# Side-chain replacements in a minibinder against quinol monooxygenase YgiN

The target was quinol monooxygenase YgiN from Roseobacteraceae.

Target sequence: MIVQTVQFSCAPNQAEKVQLALSDVVNDAREYEPGTEDYRVLRCAQDDKVLFTTIECFSDEAAMALHNTSDAVVRFFDAAGSLLFAPPEVLVSHQVIRM

Starting minibinder sequence: QKKREKKIKKLKKEIKKKIDELVEIYLELVESGTLPDSPENIEITKIYYEVLFVLGFGGNSEEELEEMLAVVEAAIEVLEKKQ

Co-folded model of the target and the binder:
Amino acid sequence: MIVQTVQFSCAPNQAEKVQLALSDVVNDAREYEPGTEDYRVLRCAQDDKVLFTTIECFSDEAAMALHNTSDAVVRFFDAAGSLLFAPPEVLVSHQVIRM
Amino acid sequence: QKKREKKIKKLKKEIKKKIDELVEIYLELVESGTLPDSPENIEITKIYYEVLFVLGFGGNSEEELEEMLAVVEAAIEVLEKKQ
Repeated sequence: MIVQTVQFSCAPNQAEKVQLALSDVVNDAREYEPGTEDYRVLRCAQDDKVLFTTIECFSDEAAMALHNTSDAVVRFFDAAGSLLFAPPEVLVSHQVIRM
Repeated sequence: QKKREKKIKKLKKEIKKKIDELVEIYLELVESGTLPDSPENIEITKIYYEVLFVLGFGGNSEEELEEMLAVVEAAIEVLEKKQ
């Protein structure tokens, strides 16, 4: 199992718009991406920003590549990209310990 | 202003064309199993997301777009050598 973690932030007054755009990505993955086994969106409020973290679990590298290049991801950046303070930070990991 | 805007639009169109080329090669390598679980695989995702971020951003300078195009072209060259 491959896990992609993505982090980005926006102004507090834009957080609901960013979250809504993220929900579109999650819904698209649920409907069309059987290789995307889990997708969690986390939100943390700080003084001057809201930080979003996604935890995305893929069956293999091909599933991750299909998600990352999907139309849903393009639509997210079209809708919310200008609201982010910087390009998202991306980390890819292999799951080595589970509960 | 109008001449600069036309050049920015042309650069964004060329970047979009090049990113489509990058994605095609990337998916072929992933499907064939040639692109291992390596830093290059992670780097391509970061480049792609940065390009999508930049293309959606309305305040780009010509210099920023020219640098992005060069980054995408270099990534294409790296992946082409793996084919």

All structures and binding changes here were computed by a structure prediction model, not measured.

## I42A

I42, on the binder's second helix, rested against the target's V92. Shortening it to alanine was predicted to be advantageous, and the candidate became the incumbent. A42 still touched V92, while binder N41 and T45 gained contacts with target M64 and V90, and binder D37 lost its hydrogen bond to target H94. The smaller side chain may have let the helix settle closer.

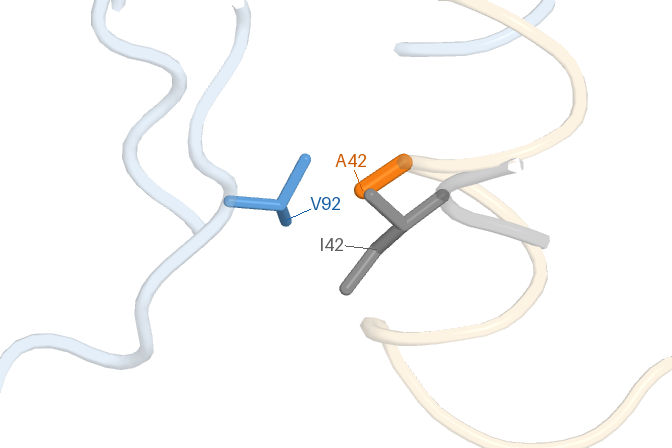
I42A beside target V92, with the old side chain gray, the new one orange and the target residue blue. Dashes in these pictures mark polar contacts in a single prediction; the discussion ignores those that don't recur across predictions.

## L52I

Binder L52, further along that helix, lay against target F77. The isoleucine replacement was computed to be strongly unfavorable and was dropped. I52 still reached F77, but binder T45 lost its hydrogen bond and packing with target N68. Branching next to the backbone may have shifted how the helix sat.

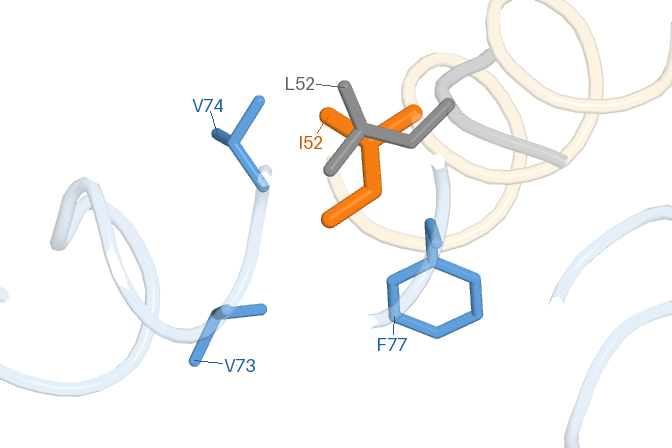
L52I with target V73, V74 and F77.

## Y49E

Y49, on the second helix, hydrogen-bonded to target N68 and nestled among N68, V73, F77 and V90. With glutamate there, the candidate underperformed the incumbent by a wide margin in silico. It could not be placed reliably on the target, plausibly because a charge had replaced a ring in a largely nonpolar pocket.

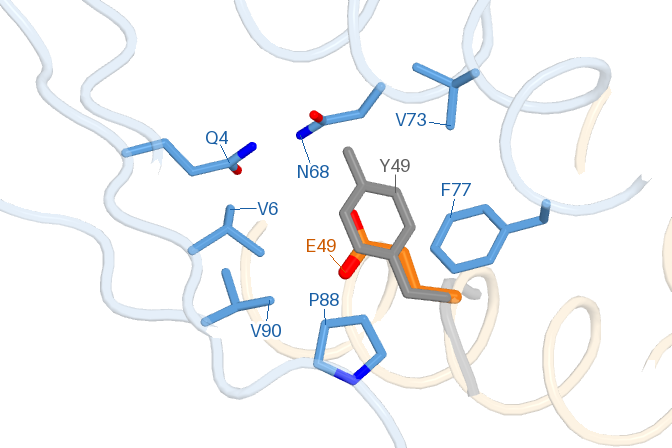
Y49E among target residues including N68, V73, F77 and V90.

## S38A, Y49V and L52I

On the second helix, S38 hydrogen-bonded to target H94, Y49 filled the pocket beside target N68, and L52 touched target F77. Replacing all three was predicted to be severely damaging, and the incumbent stayed. No trustworthy bound arrangement emerged. L52I had already fared badly alone, and valine was probably too short for the pocket, but the effects could not be separated.

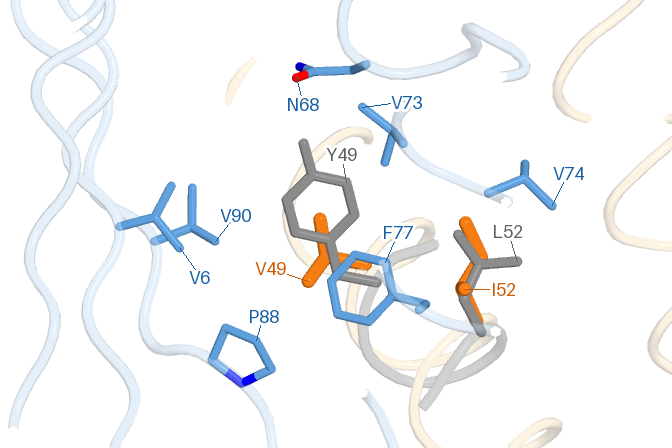
Y49V and L52I near target N68, V73, V74, F77 and V90.

## F57K

F57, late in the binder's second helix, had no consistent partner on the target. The lysine candidate was a better predicted binder and became the incumbent. K57 only grazed target G81 and S82, so direct contacts explained little. A charged side chain may simply have suited this peripheral position better than a hydrophobic ring.

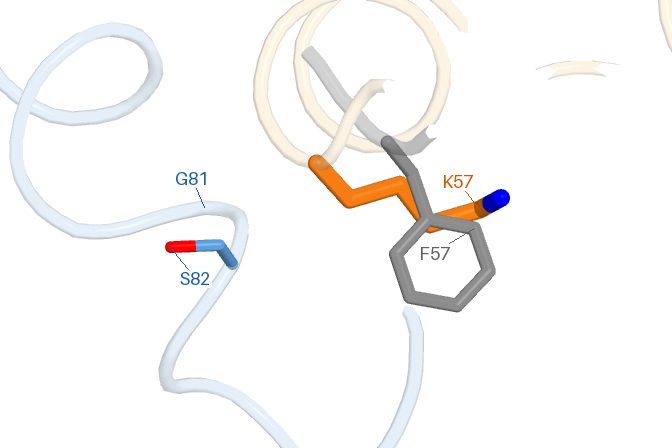
F57K near target G81 and S82.

## V23A, N41V and L52M

V23, on the binder's first helix, touched target T69. On the second, N41 brushed target E61 and M64, and L52 met target V74 and F77. The three replacements were computed to be unfavorable together and were discarded. A23 kept T69 and V41 leaned on M64, but M52 held only F77. Thinner packing may have contributed, since binder Y26 and V30 also lost touch with target T69 and A65, respectively.

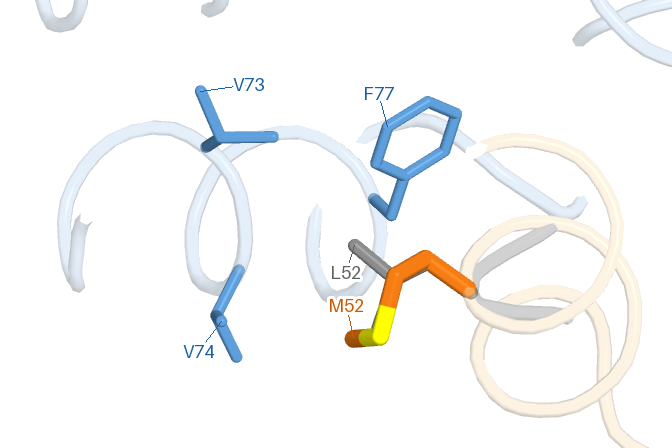
L52M with target V73, V74 and F77.

## Y26F, P36S and Y49F

First-helix Y26 lay on target A65 and T69, loop residue P36 skimmed target E61, and Y49 hydrogen-bonded to target N68 from its pocket. This candidate outperformed the incumbent in silico and took its place. F26 kept A65, S36 stayed near E61, and F49 retained the packing with target N68, V73, F77 and V90. The hydroxyl of Y49 therefore seemed dispensable, although no single replacement could be credited with the gain.

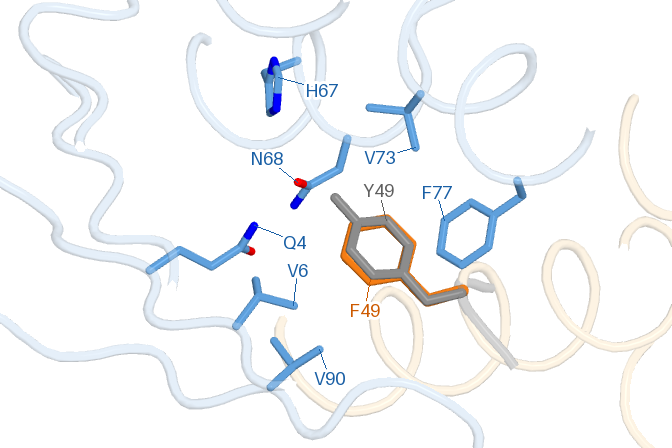
Y49F among target residues including N68, V73, F77 and V90.

## L35E

L35, in the loop between the binder's first two helices, made only glancing contact with target E61. Glutamate was predicted to be tolerated, without benefit, and was not kept. E35 remained just as marginal, which probably explained the indifference, though binder N41 gained a hydrogen bond to E61.

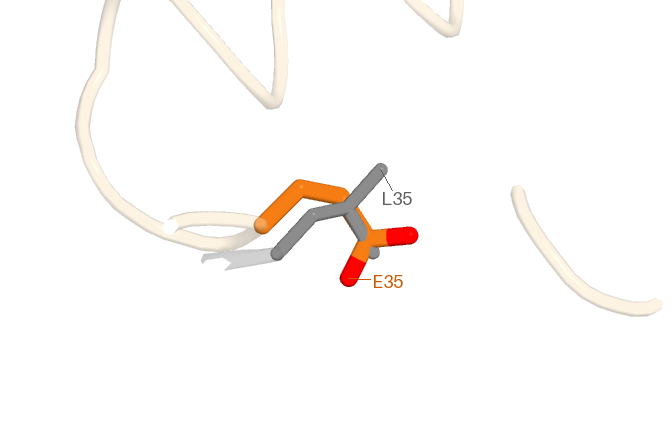
L35E, with no target residue close enough to be drawn.

## V30K, L35K and G56L

First-helix V30 sat against target E61, A62 and A65, with L35 at the fringe of E61. Second-helix G56 lightly touched target F77, D78, G81 and S82. The combination was expected to hurt binding greatly, so the incumbent stood. K30 formed a salt bridge with E61 but lost A65, K35 stayed peripheral, and L56 pressed on F77 and D78. The salt bridge may not have repaid the lost nonpolar packing, or leucine may have crowded the space glycine left open.

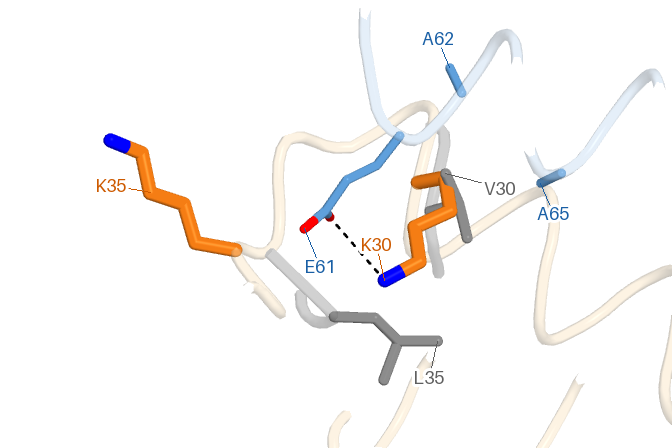
V30K and L35K with target E61, A62 and A65.

## F53L

Second-helix F53 spanned target F77, L84, A86 and P87. Leucine made a poorer predicted binder and was rejected. L53 held F77 and L84 but no longer reached A86 or P87, suggesting that this patch needed the breadth of a ring as well as hydrophobicity.

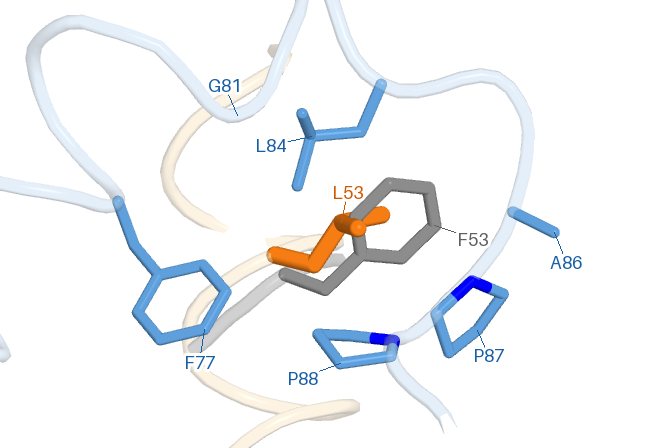
F53L with target F77, G81, L84, A86, P87 and P88.

## D37P, E50L and L52M

Binder loop residue D37 hydrogen-bonded to target H94 and made a backbone hydrogen bond with target E61, whose like charge lay close by. On the second helix, E50 touched target P87 and L52 met target V74 and F77. The candidate was computed to be about level with the incumbent, which was retained.

P37 lost both bonds, while binder S38 and N41 gained bonds to E61. L50 and M52 preserved their predecessors' contacts. Gains and losses may have cancelled, and methionine appeared acceptable at 52 in this setting.

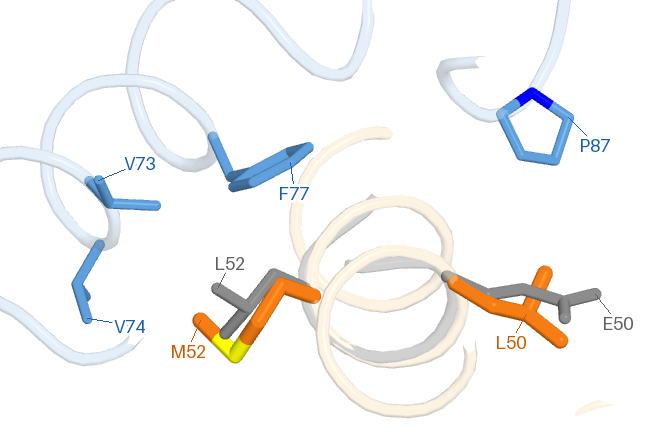
L52M and E50L with target V73, V74, F77 and P87.

## F53I and G56L

Binder F53 covered target F77, L84, A86 and P87, while G56 scarcely met the target helix around F77 and D78. The pair of replacements underperformed in silico and was set aside. I53 kept only F77 and P87, and L56 added packing on F77 and D78. That added contact apparently could not make up for the missing ring, or carried its own cost.

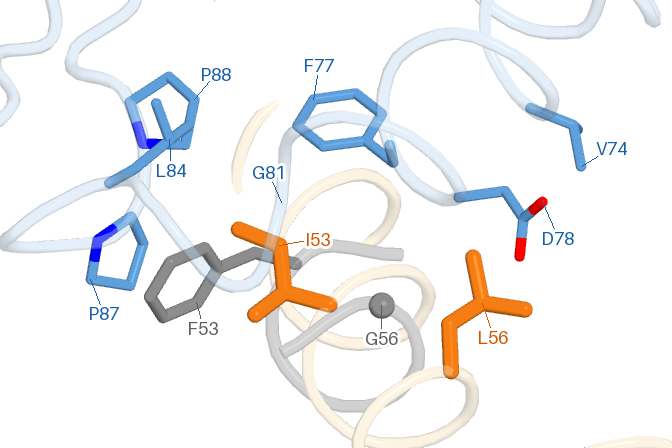
F53I and G56L near target F77, D78, G81, L84 and P87.

## A42Q, F49L and L52Y

Along the second helix, A42 touched target V92, F49 occupied the pocket beside target N68, and L52 lay on target V74 and F77. These replacements were predicted to be highly damaging, and none was kept. Q42 hydrogen-bonded to the backbone of target V90 and V92, and Y52 kept both partners, but L49 hardly reached the pocket walls. An underfilled pocket was a likely cause, though added bulk at 42 or 52 could have contributed.

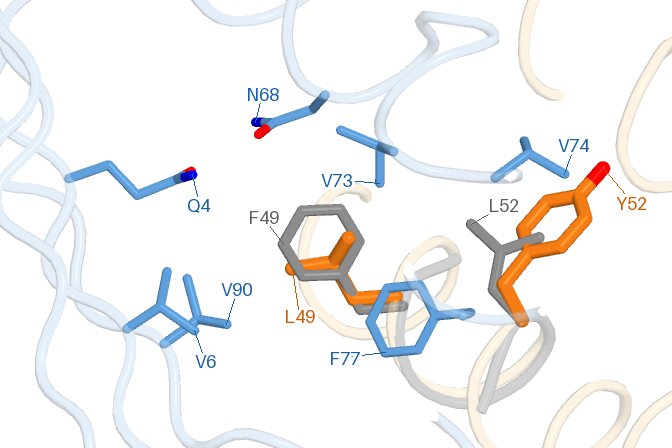
F49L and L52Y near target N68, V73, V74, F77 and V90.

## L27V and P39A

First-helix L27 rested on target A65, whereas P39, early in the second helix, had no lasting target contact. The pair was computed to be favorable and gave the new incumbent. V27 touched target T69 instead, and A39 stayed off the interface. Binder S38 and N41 gained hydrogen bonds to target E61, as did binder T45 to target N68. Binder D37 lost its bonds to the target but also escaped the like charge of E61. Either replacement may have helped to reseat the helices.

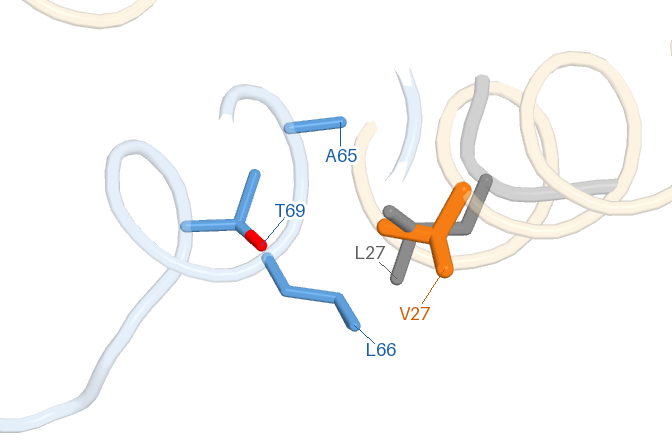
L27V with target A65, L66 and T69.

## F49K

Binder F49 was enclosed by target N68, V73, F77 and V90. Lysine was expected to hurt binding and was not adopted. K49 hydrogen-bonded to N68 and still lay along F77, but gave up V73 and V90. A polar bond seemed a poor exchange for a ring that filled the pocket.

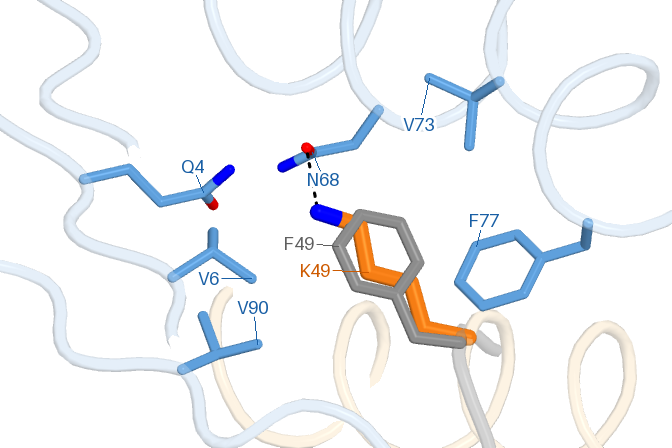
F49K with target Q4, V6, N68, V73, F77 and V90.

## V51T

Second-helix V51 made no regular contact with the target. Threonine was predicted to be tolerated but no better, leaving the incumbent in place. T51 also stayed clear of the target, so a polar group of similar shape probably had little to disturb.

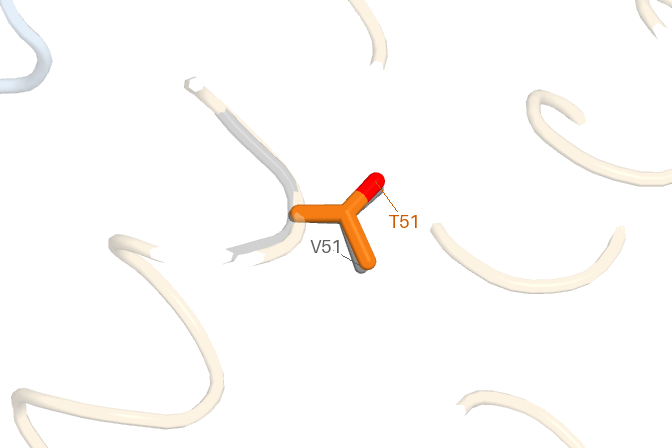
V51T, with no target residue near enough to show.

## F53N

Binder F53 bridged target F77 and the target loop bearing L84, A86 and P87. The asparagine candidate was a poorer predicted binder, and phenylalanine stayed. N53 touched F77 and P87 but lost L84 and A86. The small polar amide was presumably ill suited to this broad nonpolar surface.

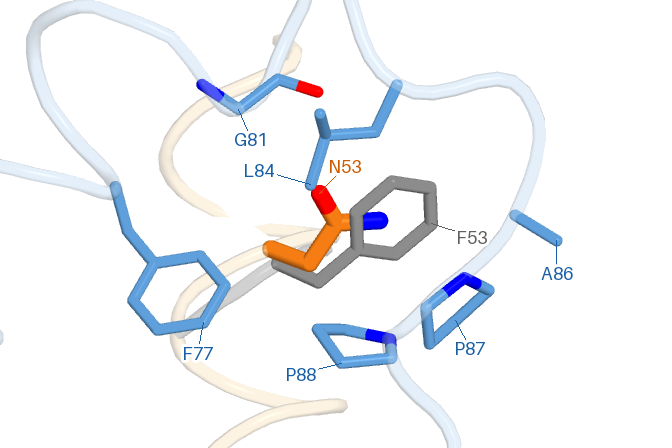
F53N with target F77, G81, L84, A86, P87 and P88.

## V27A, F49H and E50L

Binder V27 touched target T69, F49 contacted target N68, V73, F77 and V90, and E50 rested on target P87. The candidate underperformed heavily in silico and did not displace the incumbent. A27 lost its contact, while L50 kept P87. H49 hydrogen-bonded to the backbone of N68 but let go of V73 and V90. The smaller, more polar ring probably filled the pocket poorly, perhaps compounded by the loss at 27.

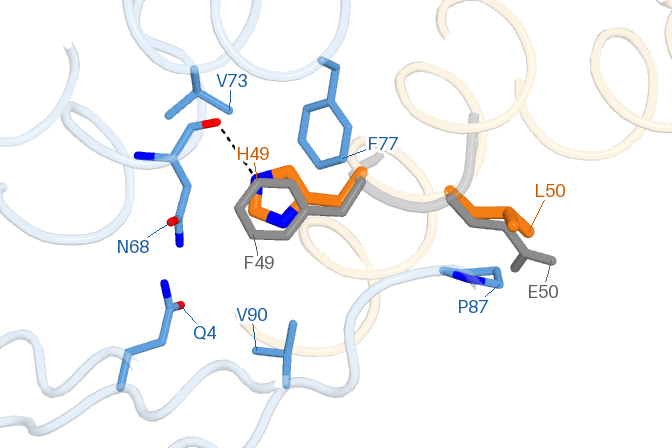
F49H and E50L with target Q4, N68, V73, F77, P87 and V90.

## Y26F, L27V, P36S, P39A, I42A, Y49F and F57K together

The last incumbent, established by L27V and P39A, was the best design overall. It carried these seven replacements, had a confidently modelled interface, and was a far better predicted binder than the starting design.

Final sequence: QKKREKKIKKLKKEIKKKIDELVEIFVELVESGTLSDSAENAEITKIYFEVLFVLGKGGNSEEELEEMLAVVEAAIEVLEKKQ

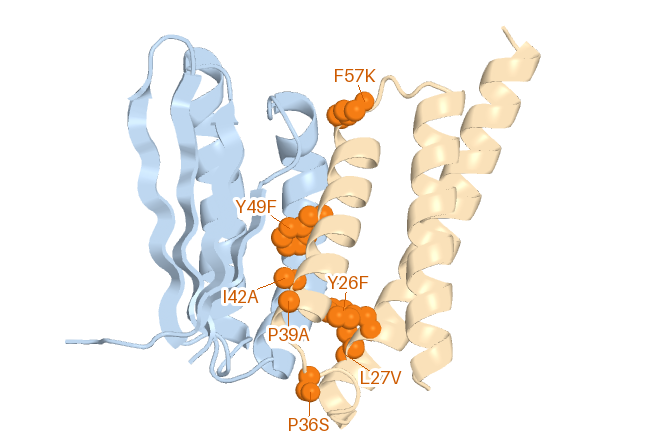
The final complex, with the target pale blue, the binder pale orange and side chains that differ from the start as orange spheres.

The predictions favored a hydrophobic face on the binder's second helix, gathered around target F77. Position 49 did best with phenylalanine or tyrosine reaching target N68, V73, F77 and V90, and position 53 with phenylalanine extending to target L84, A86 and P87. Leucine suited 52, with methionine a possible alternative, and alanine was preferred to isoleucine at 42, opposite target V92.

Around this core, the favored design laid nonpolar V23, F26, V27 and V30 along the target helix carrying A62, A65 and T69. Small polar binder residues supplied hydrogen bonds: S38 to target E61 and H94, N41 to E61, and T45 to target N68. Peripheral positions accepted polarity, with lysine favored at 57 and little effect from glutamate at 35 or threonine at 51.

The predictions argued against smaller or charged side chains at 49, smaller ones at 53, and isoleucine at 52. Leucine at 56 appeared only in unfavorable candidates, though never alone. New hydrogen bonds or a salt bridge did not rescue candidates that gave up nonpolar packing at 49 or 30.